The target is an HTH deoR-type domain-containing protein from Clostridium.

Target sequence: MLKERDRKVLSYIENYKSISLNQITNIFFNCSYETARRRMKQLEEMGLVKSIRNNLLNNKVYFIEKISTDHNLLITEFLSIIKSHGGKIEEFKIQPQYMNGKIRPDAKIIFSYNNLVYFNLLEVDLTHYTSNSKMQRYESLYKTGEVQSDNYGAVPRIVIARPTKGIRYNSKNFRVLYTDLYYNNFLDIIV

Starting nanobody, numbered sequentially rather than by an antibody scheme: QVQLVESGGGLVQAGGSLRLSCAASGRTFSIKLQAWFRRAPGKEREFVAAINWSSGRAYYTDSVKGRFTISRDHAKNTVSLQMNSLRPEDTAVYYCAASKDLSALPLDGSSWGQGTRVTVSA

Co-folded model of the target and the binder:
């Protein structure tokens, strides 16, 4: 028998193709790992989902028909880390478009933590750097005011998740935050 | 710490106007962004308008564009919301919020005033 939480998990998989067990735990099961593990095993036994080991996350990933990319799993990881620290996701949008599609961040994430609402655009640099030319497009976006209008007047931070340290971009107009692919510095850098 | 006091609410007929004011006191030098939110009876708080304190650039939710104007007065440390062409659906308690961070806004609690009530009659 499917419960409302099960329908939310399945809907997420339908929309975003796959999600890891640790991500399911944090996002949908209030960080209750054993409850999530048992329930997802039951859903798999019912034939509603399949699973496979994912080497990047070192974790079981659940899917229905297609597995999403590691890149997309790392986008979902930001939601998971926010929830694991007691944050609340207020808004999440994959690949928002600005300036008629000239700028497509990997995600828009608005979340609350310790009574503040934070506004973010996420770039996951799994195999490529976010270039200076892309950062100049963010400077142009700032000047139009379009991203501020989409964020209730706030100027979102550009969060760059990358596998290795490198050159940092600094803007006078918006904050650029750098983290590893797993957001380990969430408490020190992001909030 | 910044204290915010809203004023200027009242009862008005549809099509009328009101001007809300938000007076800031305390450590006002740190304010970067100020916003108005509203809460209608039985509904969640919603964004209305915001202003970048230093640049004066204003932002509005779609339902109020062209009718509401947010402005600031550096000398008085106040932000105003001029509300024209009021409709019954604008009826709400209006709250002022301030942030020292352009990338974050207070969600609730002690960073907000007690609000000022606006009632728009048909």
């Amino acid at each position: 028998m499917l419960k409302e939480r099960d329908r939310k998990v399945l809907s997420y998989i339908e929309n975003y193709k796959s999600i890891s067990l640790n991500q399911i735990t944090n996002i949908f099961f209030n960080c209750s790992y054993e409850t999530a593990r048992r329930r997802m095993k039951q859903l798999e036994e019912m034939g509603l989902v399949k699973s496979i080991r994912n080497n990047l996350l070192n974790n079981k990933v659940y899917f229905i028909e297609k597995i999403s990319t590691d890149h997309n799993l790392l986008i979902t990881e930001f939601l998971s880390i926010i929830k694991s620290h007691g944050g609340k996701i207020e808004e999440f949008k994959i690949q928002p478009q600005y300036m008629n599609g000239k700028i497509r961040p990997d995600a828009k994430i608005i979340f609350s933590y310790n009574n503040l609402v934070y506004f973010n655009l996420l770039e996951v640099d799994l195999t490529h750097y976010t270039s200076n030319s892309k950062m100049q497009r963010y400077e142009s976006l700032y000047k139009t005011g379009e991203v501020q209008s989409d964020n209730y007047g706030a100027v979102p931070r550009i969060v760059i998740a990358r596998p290795t340290k490198g050159i940092r971009y600094n803007s006078k107009n918006f904050r650029v935050l750098y983290t590893d692919l797993y957001y380990n510095n969430f408490l020190d850098i992001i909030v | 710490q910044v204290q915010l006091v809203e004023s200027g609410g009242g009862l008005v007929q549809a099509g009328g106007s009101l001007r809300l004011s938000c007076a800031a006191s305390g450590r006002t030098f740190s304010i970067k962004l100020q916003a108005w939110f509203r809460r209608a009876p039985g509904k969640e708080r919603e964004f209305v308008a915001a202003i970048n304190w230093s640049s004066g650039r204003a932002y509005y939710t779609d339902s109020v564009k062209g009718r509401f104007t947010i402005s600031r007065d550096h000398a008085k440390n106040t932000v105003s919301l001029q509300m024209n062409s009021l409709r019954p659906e604008d009826t709400a308690v209006y709250y002022c919020a301030a942030s020292k961070d352009l990338s974050a806004l207070p969600l609730d609690g002690s960073s907000w005033g007690q609000g000022t009530r606006v009632t728009v009659s048909a």

All structures and binding effects here are model predictions, and experiments might show something different.

The first design carries G109N in the binder's CDR3, and its predicted binding is on par with that of the starting nanobody, our initial reference. Neither the glycine nor the asparagine keeps a steady contact with the target, so the added amide appears to find no partner. Elsewhere, binder A104 stops packing against target Y118, with no evident net cost. The reference stays as it is.

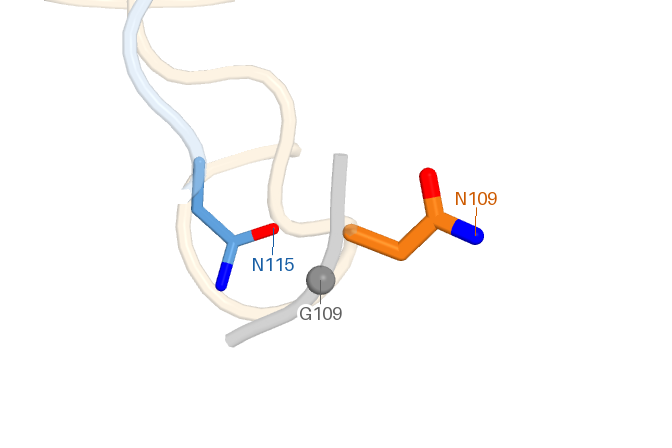
G109N near target N115, with the old side chain in gray, the new one in orange and the target in blue. Each close-up shows one of several predicted models, with close polar atoms joined by dashes; only those that persist from model to model count as bonds in the text.

The interaction made by the A104W/L107Y design is predicted to lose strength against the reference. Binder A104 normally rests against target Y118, while binder L107 makes a main-chain hydrogen bond with target N115 and packs against N115 and V117. With large aromatics at both CDR3 positions, the nanobody cannot be placed reliably. Crowding is a plausible cause, but we cannot tell which mutation is responsible. Neither is kept.

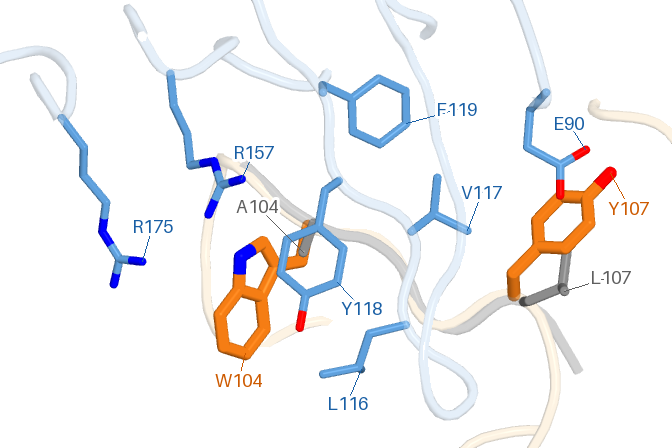
A104W/L107Y, shown with target residues including L116, V117, Y118 and F119.

The computed consequence of P106L is greatly weakened binding. This CDR3 proline only grazes target N115 and L116, and the leucine design has no trustworthy bound structure to inspect. Such light contacts hardly explain so large a loss. Proline restricts the backbone, so it may hold its neighbors in position for their main-chain hydrogen bonds to the target. The proline stays.

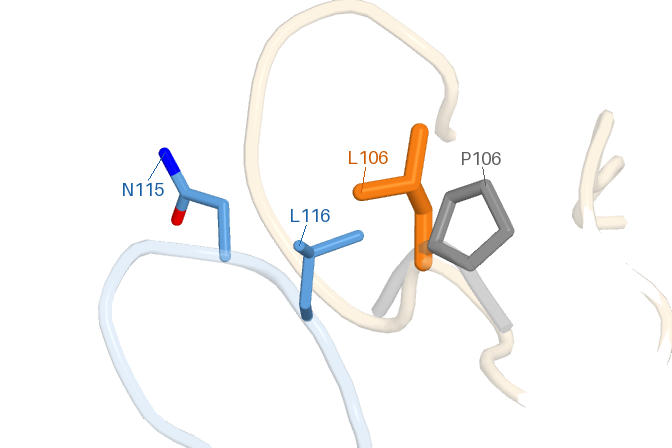
P106L beside target L116 and N115.

After R57Y/S103W, modelled binding is about level with that of the reference. In CDR2, R57 brushes the end of a target helix, from Y142 to G145, and the tyrosine brushes only G145. In CDR3, the tryptophan keeps the serine's backbone hydrogen bond to target F119 and its packing on target R157, and also lies against target R175. Meanwhile, binder D101 loses its salt bridge to that same R175. The gain and the loss may cancel, and the pair is not carried forward.

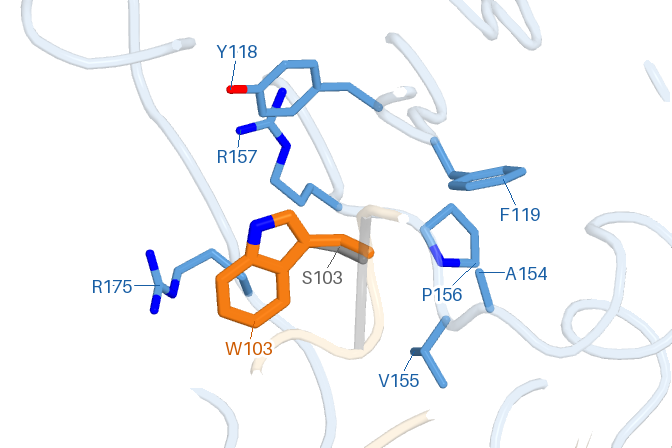
S103W among target residues including Y118, F119, R157 and R175.

The R57S/L105D design is expected to form a far weaker interaction than the reference. Binder R57 has only its glancing contacts to lose, whereas binder L105 pairs its backbone with target V117 and packs against target F119. The mutant yields no reliable complex. Putting a carboxylate against a phenyl ring would mean stripping water from a charge with little in return, which makes L105D the likelier culprit, though this design alone cannot separate the mutations. Both are dropped.

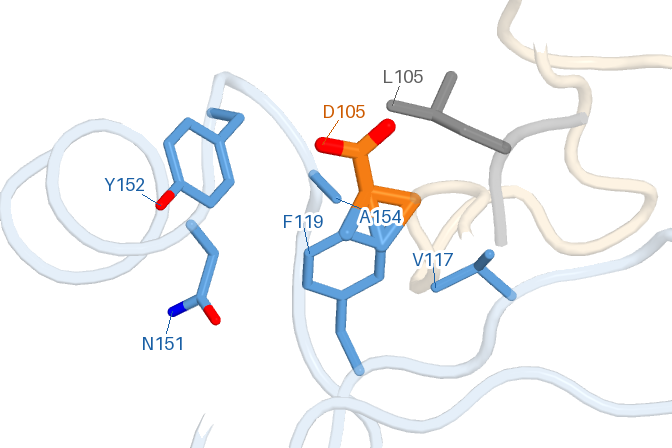
L105D with target V117, F119, N151, Y152 and A154.

For D101W/D108S, the predicted result is greatly strengthened binding. Binder position 101 gives up its salt bridge to target R175, and the tryptophan packs on target L116 instead. At binder position 108, an aspartate that hardly reaches target N115 becomes a serine that hydrogen-bonds to it through both backbone and side chain. Binder P106 also settles against target L116.

An indole is a natural partner for leucine, and a small neutral hydroxyl may approach the target's N115 loop more easily than a carboxylate does. Either mutation could supply most of the gain, since they arrive together. This design becomes the reference.

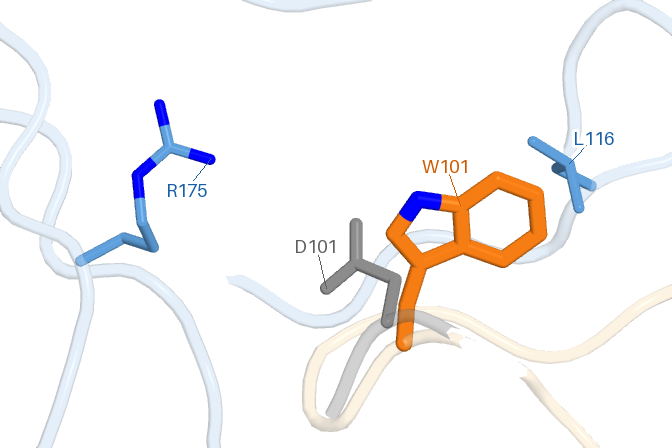
D101W with target L116 and R175.

With Y59M added, computed binding is far worse than that of the new reference. The CDR2 tyrosine packs against target Q148, in a helix, and G153, in the loop that follows. With methionine, the binding mode becomes uncertain. A flat, rigid ring can lie closely over the backbone exposed at a glycine, and a flexible methionine probably cannot reproduce that fit. Y59 is retained.

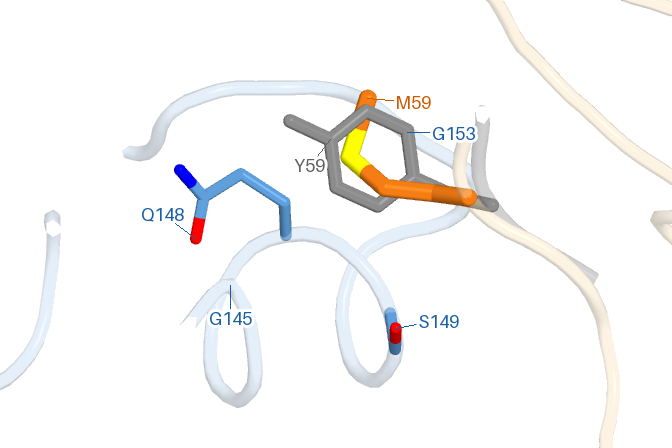
Y59M with target G145, Q148, S149 and G153.

The interaction made by the S103Y design is predicted to gain strength over the reference. The binder's backbone hydrogen bond to target F119 and its packing on target R157 both persist. The tyrosine adds packing against target Y118 and R175, along with a hydrogen bond to R175. Aromatic rings sit well against arginine side chains, so it probably covers surface that serine is too short to reach. Tryptophan reaches both arginines in R57Y/S103W without a net gain, but that design also loses the D101 salt bridge, which is already absent here. S103Y joins the reference.

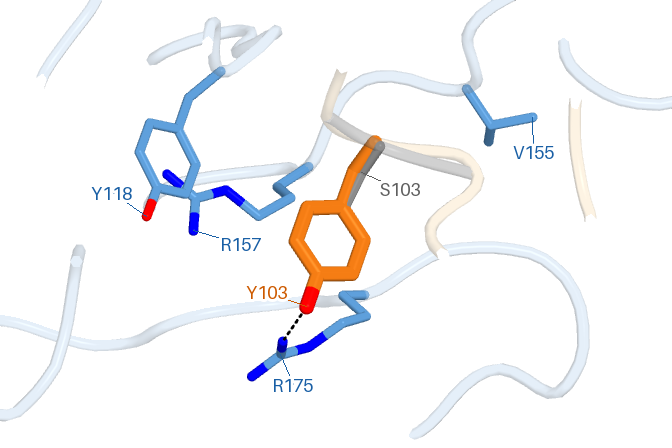
S103Y with target Y118, V155, R157 and R175.

The modelled effect of L105F is stronger binding. The phenylalanine keeps the main-chain hydrogen bond to target V117, but the leucine's packing on target F119 is no longer seen, and binder Y103 stops packing against target Y118. The contacts therefore do not explain the improvement. L105F is carried forward, and the reference is now D101W/S103Y/L105F/D108S.

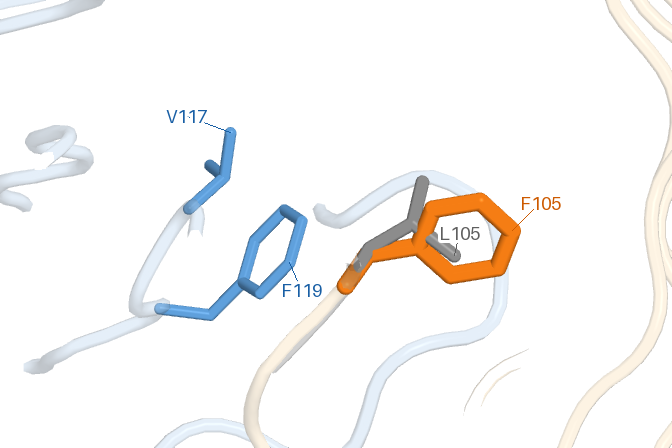
L105F beside target V117 and F119.

Predicted binding after Y103F matches that of the reference. Either ring packs against target R157 and R175, with the backbone bonded to target F119, and phenylalanine also regains the contact with target Y118. The hydroxyl thus seems dispensable, which suggests that the ring provides most of the advantage over serine. The reference keeps Y103.

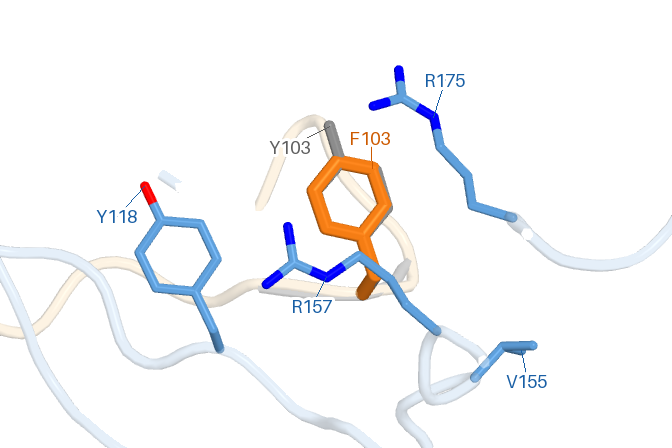
Y103F with target Y118, V155, R157 and R175.

The L102F design is computed to keep the interaction at the strength of the reference. Leucine and phenylalanine at this CDR3 position both pack on target V155 and make a main-chain hydrogen bond with it. The larger side chain finds no additional partner, which may be why it brings no benefit. L102 remains.

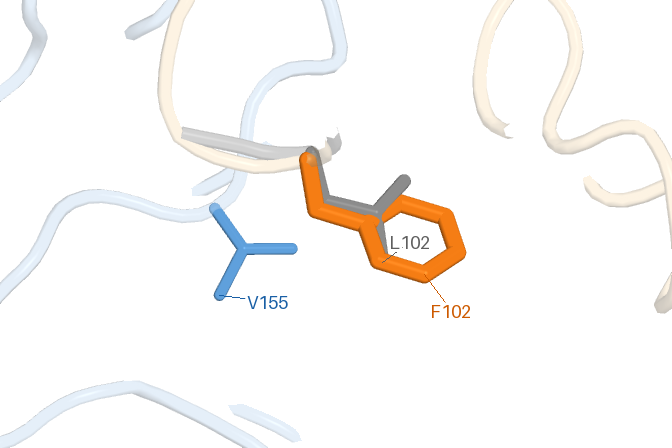
L102F next to target V155.

The expected consequence of R57S on its own is preserved binding. In the current reference, binder R57 donates a hydrogen bond to the backbone of target T144, whereas the serine has no persistent contact. That bond appears to be worth little, perhaps because water replaces it readily. The result also points to L105D as the damaging half of R57S/L105D, although the rest of the binder differs between the two designs. The reference is unchanged.

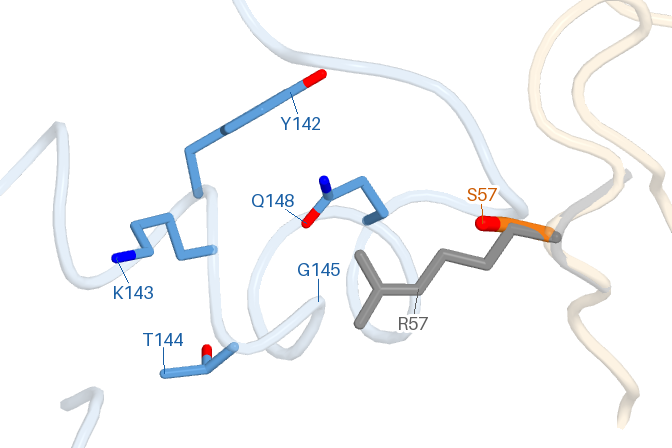
R57S near target Y142, K143, T144, G145 and Q148.

With A104I, predicted binding is worse than that of the reference. Like the alanine, the isoleucine packs on target Y118. It also reaches target L116, but binder P106 loses its own packing on that residue. The branched side chain may be displacing its neighbor, so an added contact need not mean a better fit. A preference for a small residue here would also agree with the result for A104W/L107Y. The alanine is kept.

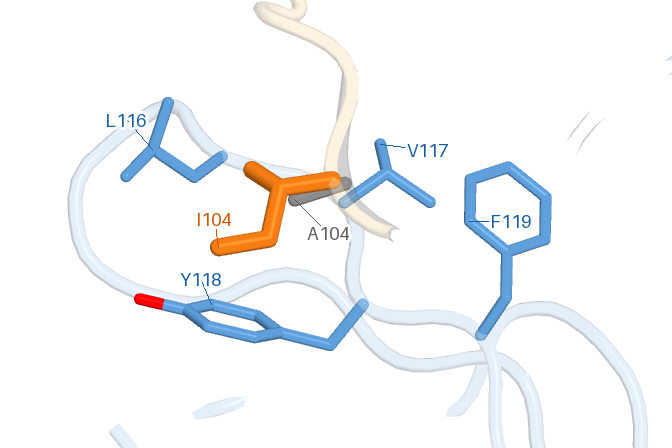
A104I along target L116, V117, Y118 and F119.

The interaction modelled for L33N/L102V is about as strong as that of the reference. In CDR1, L33 packs against target G153 and A154, which the asparagine only skims. In CDR3, the valine preserves both the backbone hydrogen bond and the packing with target V155. The CDR1 contact looks dispensable, unless the valine is compensating for its loss. Neither mutation is adopted.

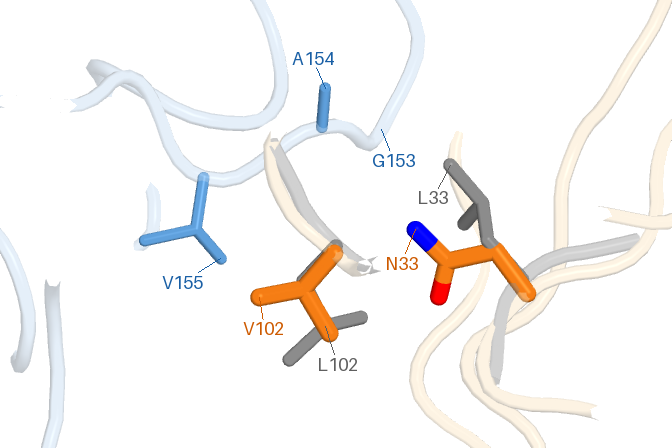
L33N/L102V with target G153, A154 and V155.

For L107T, the computed outcome is essentially unchanged binding. The threonine retains the leucine's main-chain hydrogen bond and packing with target N115, trades packing on target V117 for L116, and adds a side-chain hydrogen bond to the N115 backbone. Binder S108, however, loses its hydrogen bonds to N115. This looks like an even exchange between neighbors that share a polar partner, and the reference keeps L107.

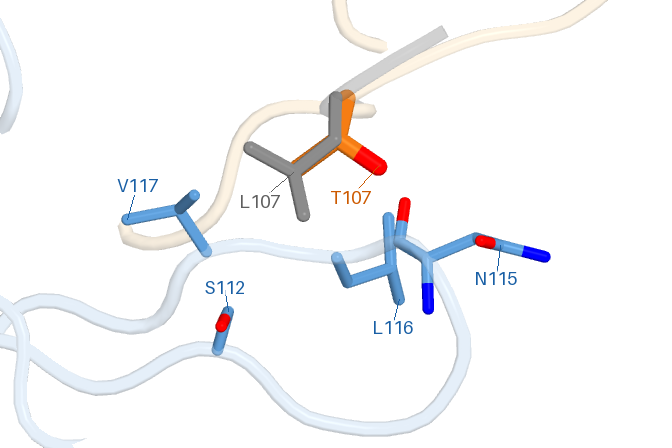
L107T with target S112, N115, L116 and V117.

The best design of the series is D101W/S103Y/L105F/D108S. It is predicted to bind far better than the starting nanobody, and its interface is modelled with confidence.

Final sequence: QVQLVESGGGLVQAGGSLRLSCAASGRTFSIKLQAWFRRAPGKEREFVAAINWSSGRAYYTDSVKGRFTISRDHAKNTVSLQMNSLRPEDTAVYYCAASKWLYAFPLSGSSWGQGTRVTVSA

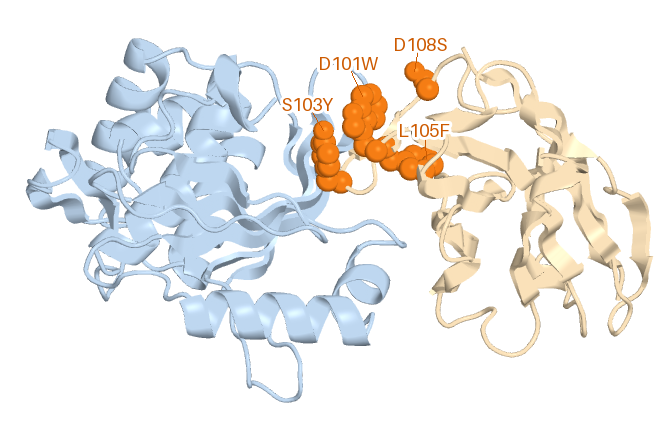
The whole final complex, with the target in pale blue, the binder in pale orange and the side chains that differ from the start as orange spheres.

For this target, the predictions favor a CDR3 that binds through its main chain, with binder positions 103, 105 and 107 hydrogen-bonded to target F119, V117 and N115, and position 102 to target V155. Along that stretch of the binder, they favor an aromatic ring at 103, either tyrosine or phenylalanine, against target R157 and R175. They also favor a small alanine at 104, phenylalanine over leucine at 105, and proline at 106. Tryptophan at 101 and serine at 108, assessed only as a pair, give the largest predicted gain, with nonpolar packing on target L116 and hydrogen bonds to target N115. Outside CDR3, binder Y59 is worth keeping against target Q148 and G153. Framework F47 packs on target Y152, but its contribution is untested.

The binder has more latitude at 102, where leucine, phenylalanine and valine all appear to serve, and it accepts serine at 57, threonine at 107 and, alongside V102, asparagine at 33. The predictions argue against adding bulk at 104, putting a negative charge at 105, or exchanging the rigid rings of P106 and Y59 for flexible side chains.